Mutations in a minibinder designed against a Chloroflexota ester cyclase

The target was an ester cyclase from Chloroflexota, or possibly one domain of it: MVRWNPEKSDRRAGPYRRHWPSTSGRSNTVSTEENKAVVRRLMDALNDRVWPTGDLTAADPFISPSYMYHDPANPLTGREGFRRLVDLYRTAFPDTRFTIEDQIAEGDRVLTRMTARGTHTGPLMGIPASGRPIEVSVLSLMRVVGGQVVEEWERFDTAHLLAQIGALPAPGSAPPR

The starting design was a 72-residue minibinder: MDDDSSRVDRVERLLSEGDYPAALEELRAGDVTNEAYELLARAIRRSGLDPVEALVMLRILAAYFAYWRRRR

Here is the predicted structure of the unmutated complex.
Amino acid sequence: MVRWNPEKSDRRAGPYRRHWPSTSGRSNTVSTEENKAVVRRLMDALNDRVWPTGDLTAADPFISPSYMYHDPANPLTGREGFRRLVDLYRTAFPDTRFTIEDQIAEGDRVLTRMTARGTHTGPLMGIPASGRPIEVSVLSLMRVVGGQVVEEWERFDTAHLLAQIGALPAPGSAPPR
Amino acid sequence: MDDDSSRVDRVERLLSEGDYPAALEELRAGDVTNEAYELLARAIRRSGLDPVEALVMLRILAAYFAYWRRRR
């Protein structure tokens, strides 16, 4: 019997698994709900293990070795790139917690809108700790393959973060001489 | 009348010396031209920071630049 096209697999009227199947459908096509769940488990690992304990490797099961963090000027790669970015923000805001506010998915891509909340109690690239709280909205688009995030585009309002911690210049200030 | 060229030179020197807090204060200090912004971004990318540190410093620079433009 010839291998059919997807329209025929619509034989929802039919069955499935027994002999070969195939299955390119279900076993090879991960649902959007499964992809959303991968991202939720990654965020759980960040909230429950990475941030509280400093175990940066707790997220590794969800991050591809070939992970790409896209930035137009300075992309990051691999699990090391992911861990290092997390560690930089964890150093500045060691009590951060992420709340997922919404998720939308299509194909292998998951868009997550989340809120990061924490306190600026460590240095951020030489900006000394202010002791001030932060609450930052984050959008992250992740592509998920084989239960792992293979690439990510992330945006949040850095100016808003800097204003919360008092690092934006005061209005009317002149540079020191 | 702080000259944008002088600020870029000071930032390049401070980054080469590894004095990132002082470099960030220079980036924070006031409005710059588009040309000076591009020179500052280039200085950060050439600074020897690891890729993650450079990425975050470039985001901070961009935020300062956008802040000052908006205040005009």

Nothing was tested at the bench, so all structures and effects on binding described here are computed predictions.

The first design, L49E/A63G/R71Q, was predicted to disfavor binding, and the starting sequence remained the working design. In the binder's fourth helix, Ala63 had rested against the target's Thr158 and Ala159, which glycine only grazed. Glu49, in the preceding loop, lost the leucine's contact with target Met125, while Gln71 settled against target Pro171. Lost nonpolar contact and glycine's tendency to loosen a helix may both have contributed.

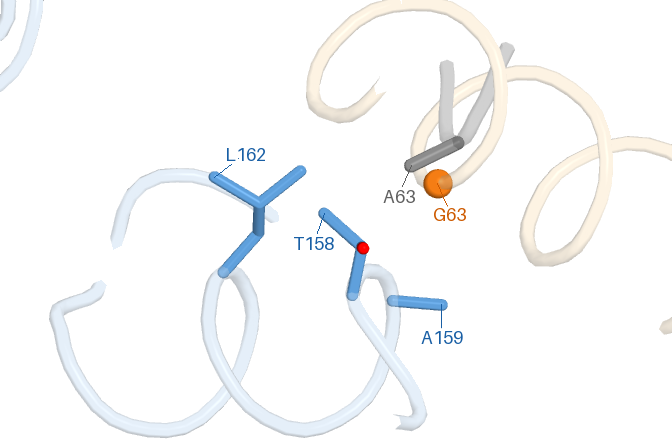
A63G beside target Thr158, Ala159 and Leu162, with the old side chain in gray, the new one in orange and target residues in blue. Here and below, any dashes link polar atoms that lie close in one sampled model; the text counts only contacts that most of the models share.

After E53D, predicted affinity was essentially unchanged, and the mutation was not retained. Like the glutamate, the aspartate in the fourth helix formed a salt bridge with the target's Arg84 and touched its Met125. Shortening the side chain was apparently tolerable while the charge pair survived.

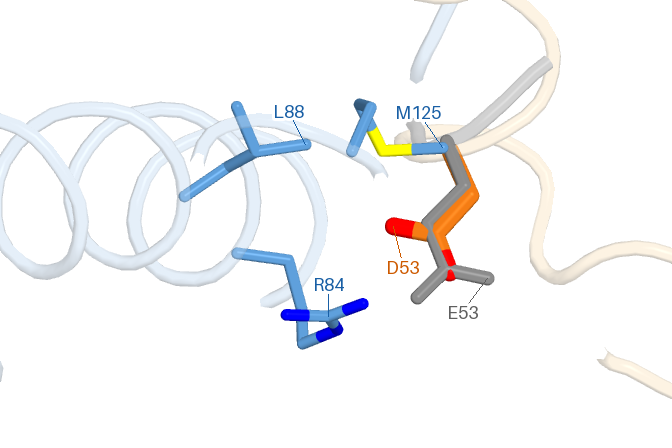
E53D with target Arg84, Leu88 and Met125.

For A54L/R59N/I60L, the computed outcome against the working design was a large loss. All three mutations lay in the fourth helix. Arg59 had hydrogen-bonded to the target's Tyr69, whereas the shorter asparagine only brushed target Asp71 and Thr158. Leu54 made closer contact with target Asn74, and Leu60 kept the isoleucine's contact with target Leu162. Losing the arginine's reach was the most visible explanation, although it was not tested alone.

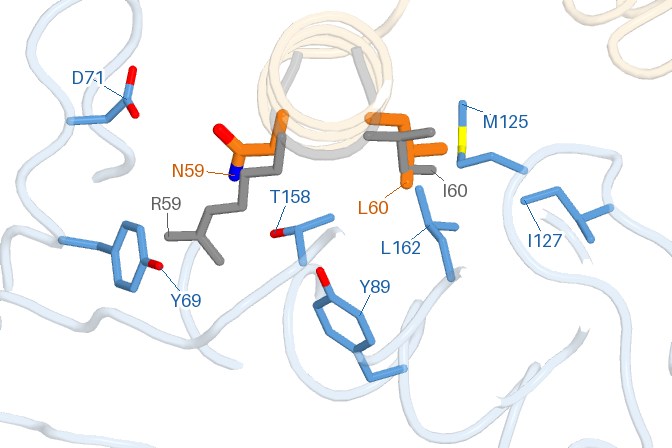
R59N and I60L among target residues including Tyr69, Asp71, Thr158 and Leu162.

L55A/R59E/Y64Q, also in the fourth helix, strongly disfavored binding in the model and was discarded. Leu55 had nestled among the target's Tyr69, Asp71, Asn74 and Leu76, but alanine reached only Asn74. Glu59 traded the hydrogen bond to target Tyr69 for one to Thr158 and brought a negative charge close to Asp71. Gln64 gave up the tyrosine's close contact with target Leu162 and Leu168 and its hydrogen bond to the Ala167 backbone. Charge repulsion and reduced burial were both plausible causes.

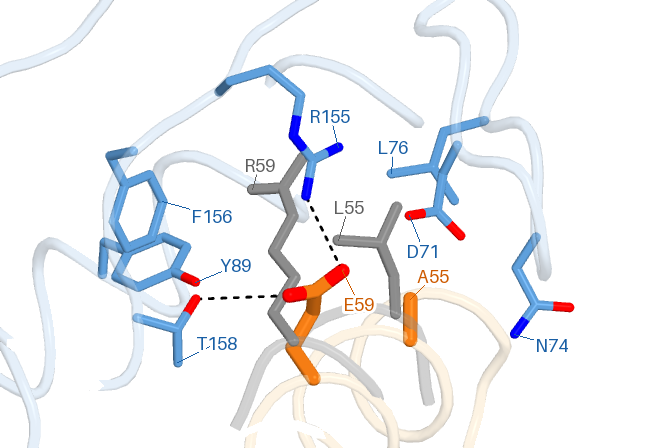
R59E and L55A near target Asp71, Asn74, Leu76 and Thr158.

With V52W/Y67I/W68V, predicted affinity was greatly reduced. Near the start of the fourth helix, Val52 had sat among the target's Leu76, Arg84, Leu85 and Leu88. Farther along, Tyr67 and Trp68 had lain against target Pro169, with the tyrosine also touching Leu168 and hydrogen-bonding to the Pro169 backbone. The variant could not be placed reliably on the target, so its contacts were unknown. Crowding at one end of the helix and loss of aromatic surface at the other may have combined.

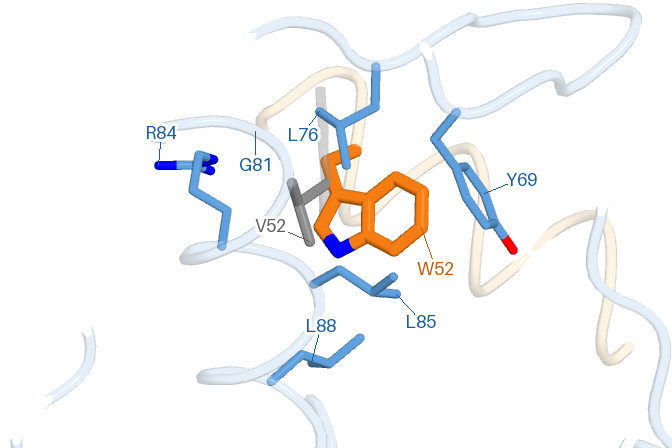
V52W with target residues including Leu76, Arg84, Leu85 and Leu88.

R71T was a wash in predicted binding and was not carried forward. At the end of the binder's fourth helix, Arg71 had only skimmed the target's Pro171 and Gly172. Threonine met target Pro175 instead, while binder Tyr67 lost its hydrogen bond to the Pro169 backbone and Trp68 slipped off that proline. This edge of the interface seemed able to rearrange at little cost.

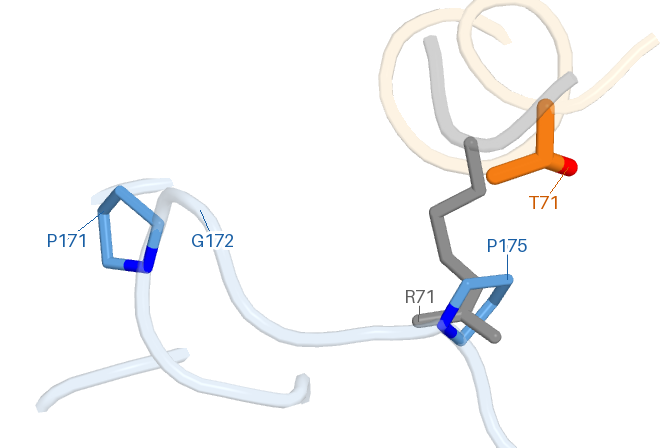
R71T near target Pro171, Gly172 and Pro175.

Y20H, in the binder's second helix, was predicted to favor binding, and this variant became the working design. The tyrosine had made no consistent contact with the target, and the histidine only lightly touched its Met125. The gain belonged to this single mutation, but so faint a contact did not explain it.

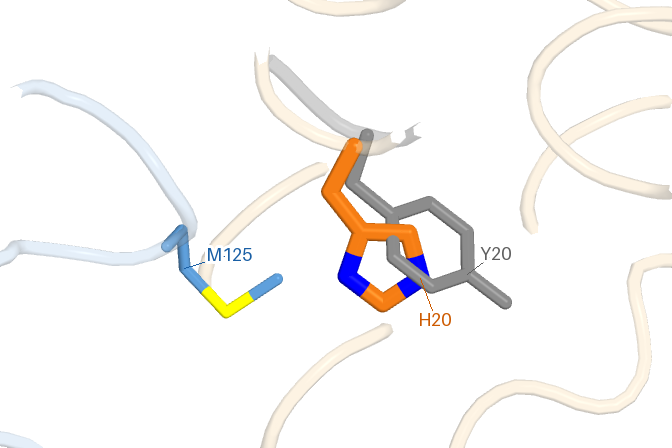
Y20H beside target Met125.

Modelled affinity after T33I/I60H/A63I fell sharply, and the design was dropped. Thr33, in a binder loop, had no persistent target contact, whereas Ile60 had lain against the target's Leu162 and Ala63 against its Thr158 and Ala159. No dependable binding geometry emerged for the variant. A polar ring facing leucine, or a branched side chain in the space occupied by alanine, could have disrupted the fit.

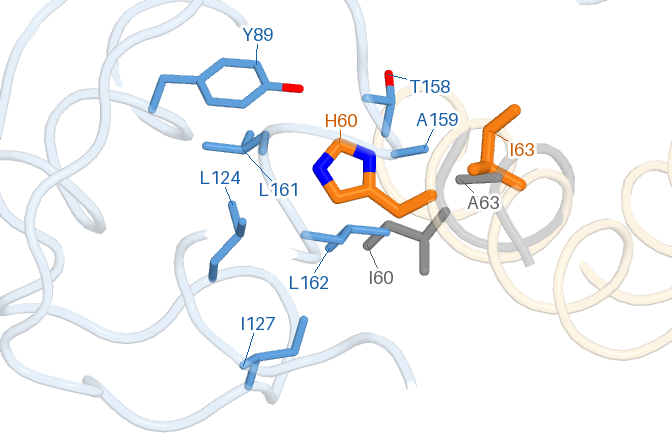
I60H and A63I among target residues including Thr158, Ala159 and Leu162.

Relative to the working design, D3P/L24S/Y64E gave a large predicted loss. Binder position 3 stayed clear of the target. In the second helix, Ser24 kept the leucine's contact with target Gly126 but not Met125. Tyr64 had covered the target's Leu162, Leu168 and Pro169 and hydrogen-bonded to its Ala167 backbone, whereas glutamate retained only Leu168. As with glutamine earlier, a polar chain was probably a poor substitute for a ring on this nonpolar surface.

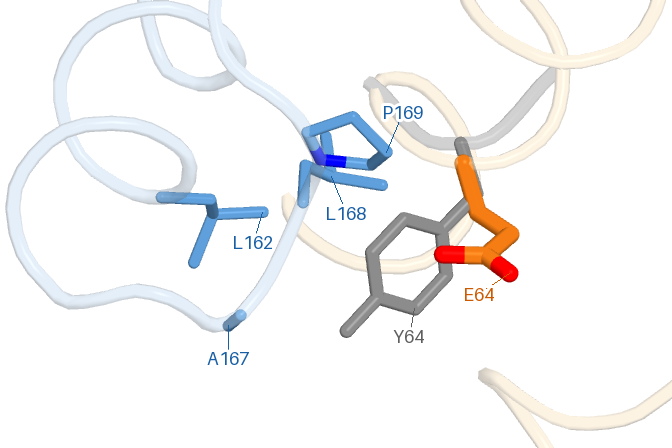
Y64E with target Leu162, Ala167, Leu168 and Pro169.

V52W on its own disfavored binding in the prediction and was not kept. The indole retained the valine's contacts with the target's Leu76, Arg84 and Leu85, left Leu88, and reached Tyr69 and Gly81. Its neighbors shifted too: binder Leu55 lost target Asn74, Val56 lost Leu88, and Arg59 exchanged a salt bridge with Asp71 for one with Glu154. The large ring seemed to disturb the seating of the helix, despite touching more of the target itself.

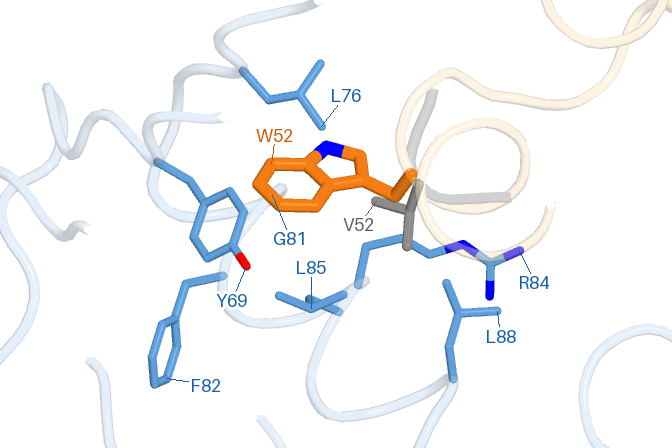
V52W among target Tyr69, Leu76, Gly81, Arg84, Leu85 and Leu88.

Following S16A/P21R/V52A, predicted affinity improved, and all three mutations entered the working design. Ala16, in the first helix, made no lasting target contact, and Arg21, in the second, added target Pro128 to the proline's contact with Gly126. Ala52 still touched the target's Leu76, Arg84 and Leu85 but no longer Leu88. Binder Asp50 and Glu53 now pressed against Arg84, and Glu53 reached Leu88, although Tyr64 lost its hydrogen bond to the target backbone. A smaller residue 52 may have let the helix sit closer, consistent with the tryptophan result, but its contribution was not isolated.

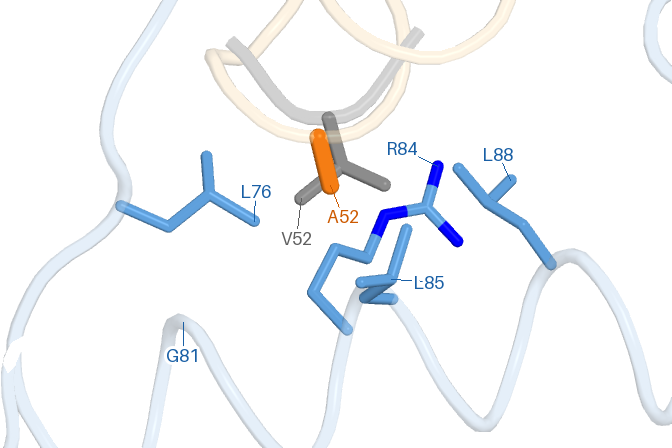
V52A with target Leu76, Gly81, Arg84, Leu85 and Leu88.

The computed outcome for R21P/L24A/D31E was a gain, making this the new working design. The restored Pro21 touched only target Gly126, suggesting that the arginine had not been essential to the previous gain. Ala24 also kept Gly126, giving up the leucine's contacts with Met125 and Ile127, while Glu31 remained away from the interface. In the fourth helix, Met57 gained contact with target Met125 and Ile60 with Ile127. Trimming the second helix may have made room for this target loop to meet the fourth, although the mutations were not separated.

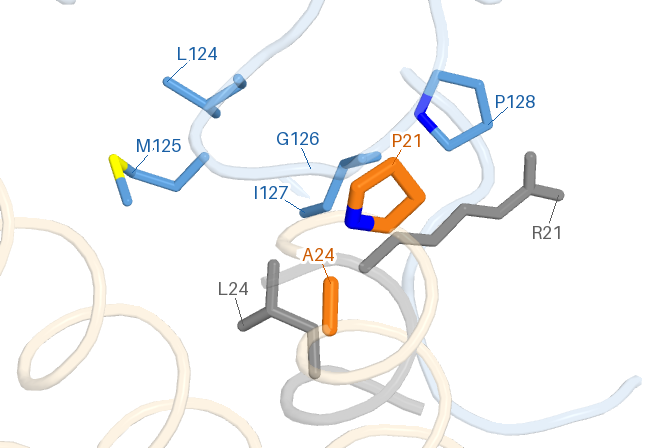
L24A and R21P beside the target loop from Leu124 to Pro128.

R70E had a neutral influence on predicted binding, and the working design kept its arginine. Neither side chain, near the end of the fourth helix, engaged the target consistently, which probably explained why reversing the charge mattered so little.

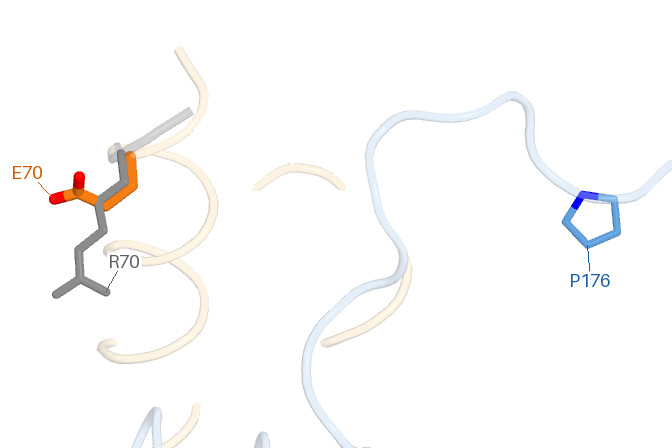
R70E near target Pro176.

Predicted affinity after P21E/M57R/R71Q was much lower, and the design was set aside. Glu21 weakened the proline's contact with target Gly126. Arg57 still lay against target Met125 and added a hydrogen bond to its backbone, but binder His20 lost that methionine and Ile60 moved off target Ile127. Gln71 lost the contact with target Pro175 and the hydrogen bond to the Ser173 backbone that the arginine made in the working design. Since threonine had earlier been tolerated at position 71, the new charges beside the nonpolar Met125 loop were perhaps the likelier cause.

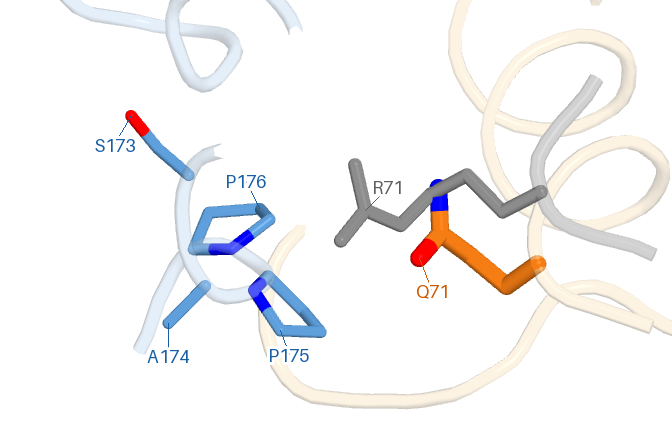
R71Q beside target Ser173, Ala174, Pro175 and Pro176.

Compared with the working design, A52G/M57V/Y67F produced a large modelled loss. Gly52 had only glancing contacts where alanine had fitted against the target's Leu76, Arg84 and Leu85. Val57 kept target Met125, and Phe67 kept Leu168 and Pro169 but lost Pro176. Binder Pro21 and Ala24 also left target Gly126, and Pro51 lost its backbone hydrogen bond to Asn74. Position 52 may need a small side chain rather than none, though the other mutations could have shared the blame.

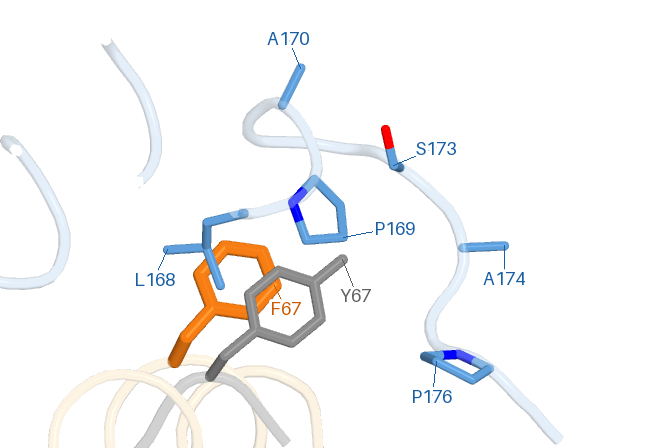
Y67F with target residues including Leu168, Pro169 and Pro176.

D50W/E53F/I60V was predicted to disfavor binding strongly and was not adopted. Binder Asp50, just before the fourth helix, and Glu53 had both formed salt bridges with the target's Arg84, while Ile60 had spanned its Ile127 and Leu162. The model found no convincing placement for this variant. Bulky aromatic residues could not supply those charge pairs, a likely cost given the tolerance of aspartate at position 53, and the shorter valine may have added to it.

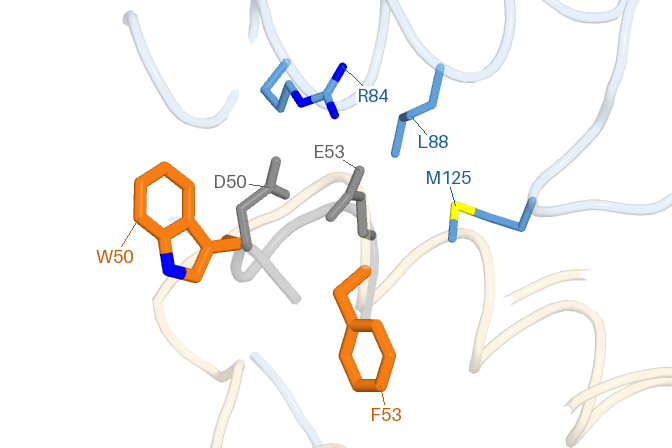
E53F and D50W laid onto the earlier design's pose, with target Arg84, Leu88 and Met125.

With P21E/R28K/I60W, computed affinity was markedly reduced, leaving the working design in place. Glu21 shifted from target Gly126 to Ile127 and Pro128, and Lys28, like the arginine, only brushed the target around Gly166 and Ala167. Trp60 added target Leu124 and Met125 to the isoleucine's contacts. However, binder Arg59 lost its hydrogen bond to target Tyr89 and approached the like-charged Arg155. The indole may have displaced the helix, although Glu21 had now appeared in two poorly ranked designs and could also have been responsible.

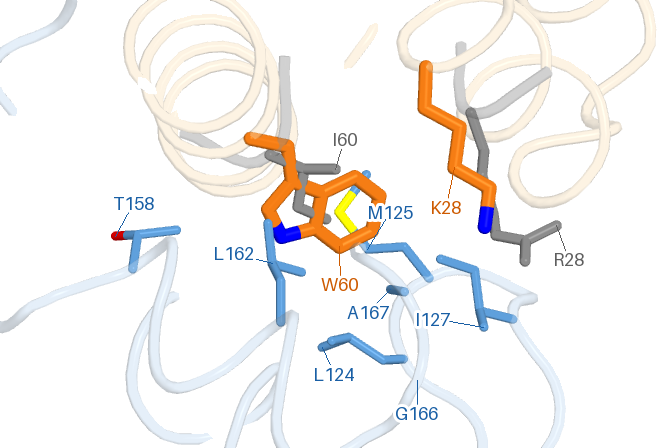
I60W and R28K among target residues including Met125, Ile127, Leu162 and Ala167.

For A63H/Y67E/R71F, the predicted outcome against the working design was a loss, and the mutations were not retained. His63 left target Thr158, kept Ala159, reached Leu162 and hydrogen-bonded to the Ala167 backbone. Glu67 held only target Pro169, losing the tyrosine's contacts with Leu168 and Pro176. Phe71 touched target Pro175 and Arg177 but lacked the hydrogen bond to the Ser173 backbone. The new contacts apparently did not repay those lost, including the aromatic cover at position 67.

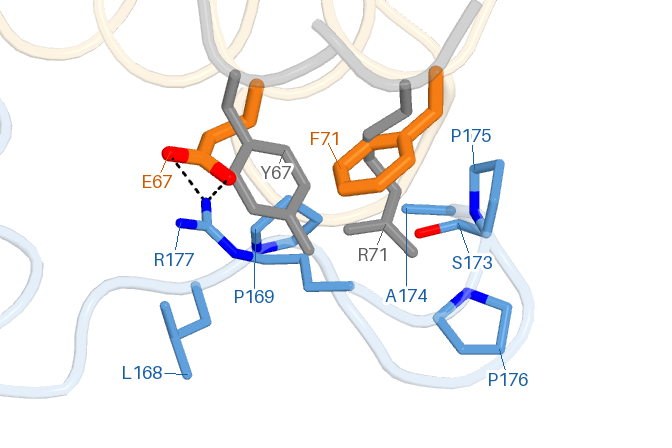
R71F and Y67E along the target segment from Leu168 to Arg177.

The best design overall carried S16A/Y20H/L24A/D31E/V52A, with Pro21 restored. It was predicted to bind far better than the starting design, and its interface was modelled with confidence.

Its sequence was: MDDDSSRVDRVERLLAEGDHPAAAEELRAGEVTNEAYELLARAIRRSGLDPAEALVMLRILAAYFAYWRRRR

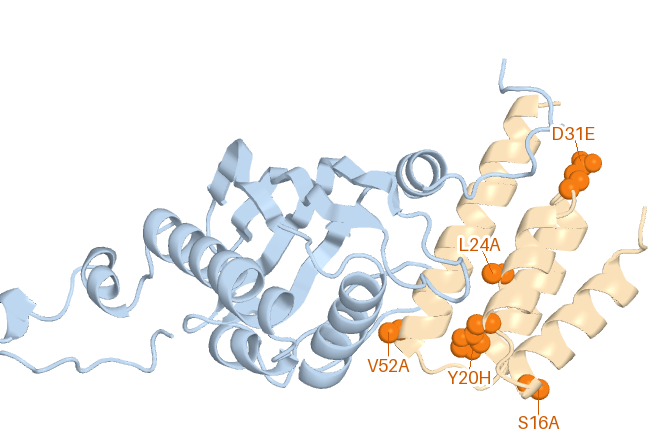
The final complex, with the target in pale blue, the binder in pale orange and side chains that differ from the start as orange spheres.

Overall, the predictions favored a binder whose fourth helix carried the interface. At its start, they favored acidic residues at positions 50 and 53 facing the target's Arg84, with aspartate also tolerated at 53, and a small residue such as alanine at 52. Along the helix, Leu55 lay against target Tyr69 and Leu76, Val56 against Leu88 and Tyr89, and Met57 against Met125. Arg59 supplied the length and positive charge to reach target Tyr69, Tyr89 and Asp71. Beyond it, the preferred designs kept a medium-sized aliphatic residue, Ile60, against target Ile127 and Leu162, a compact Ala63 against Thr158 and Ala159, and aromatic residues at 64, 67 and 68 over the nonpolar stretch around Leu168 and Pro169. In the second helix, they favored His20, Pro21 and Ala24 beside target Met125 and Gly126, while positions 70 and 71 each tolerated a substitution.

The predictions argued most directly against tryptophan at binder position 52. They also disfavored designs with glycine at 52 or 63, bulk at 63, any tested replacement of Arg59 or Ile60, loss of the acids facing target Arg84, or polar chains in place of Tyr64 and Tyr67, although these preferences were inferred from mutations made in combination.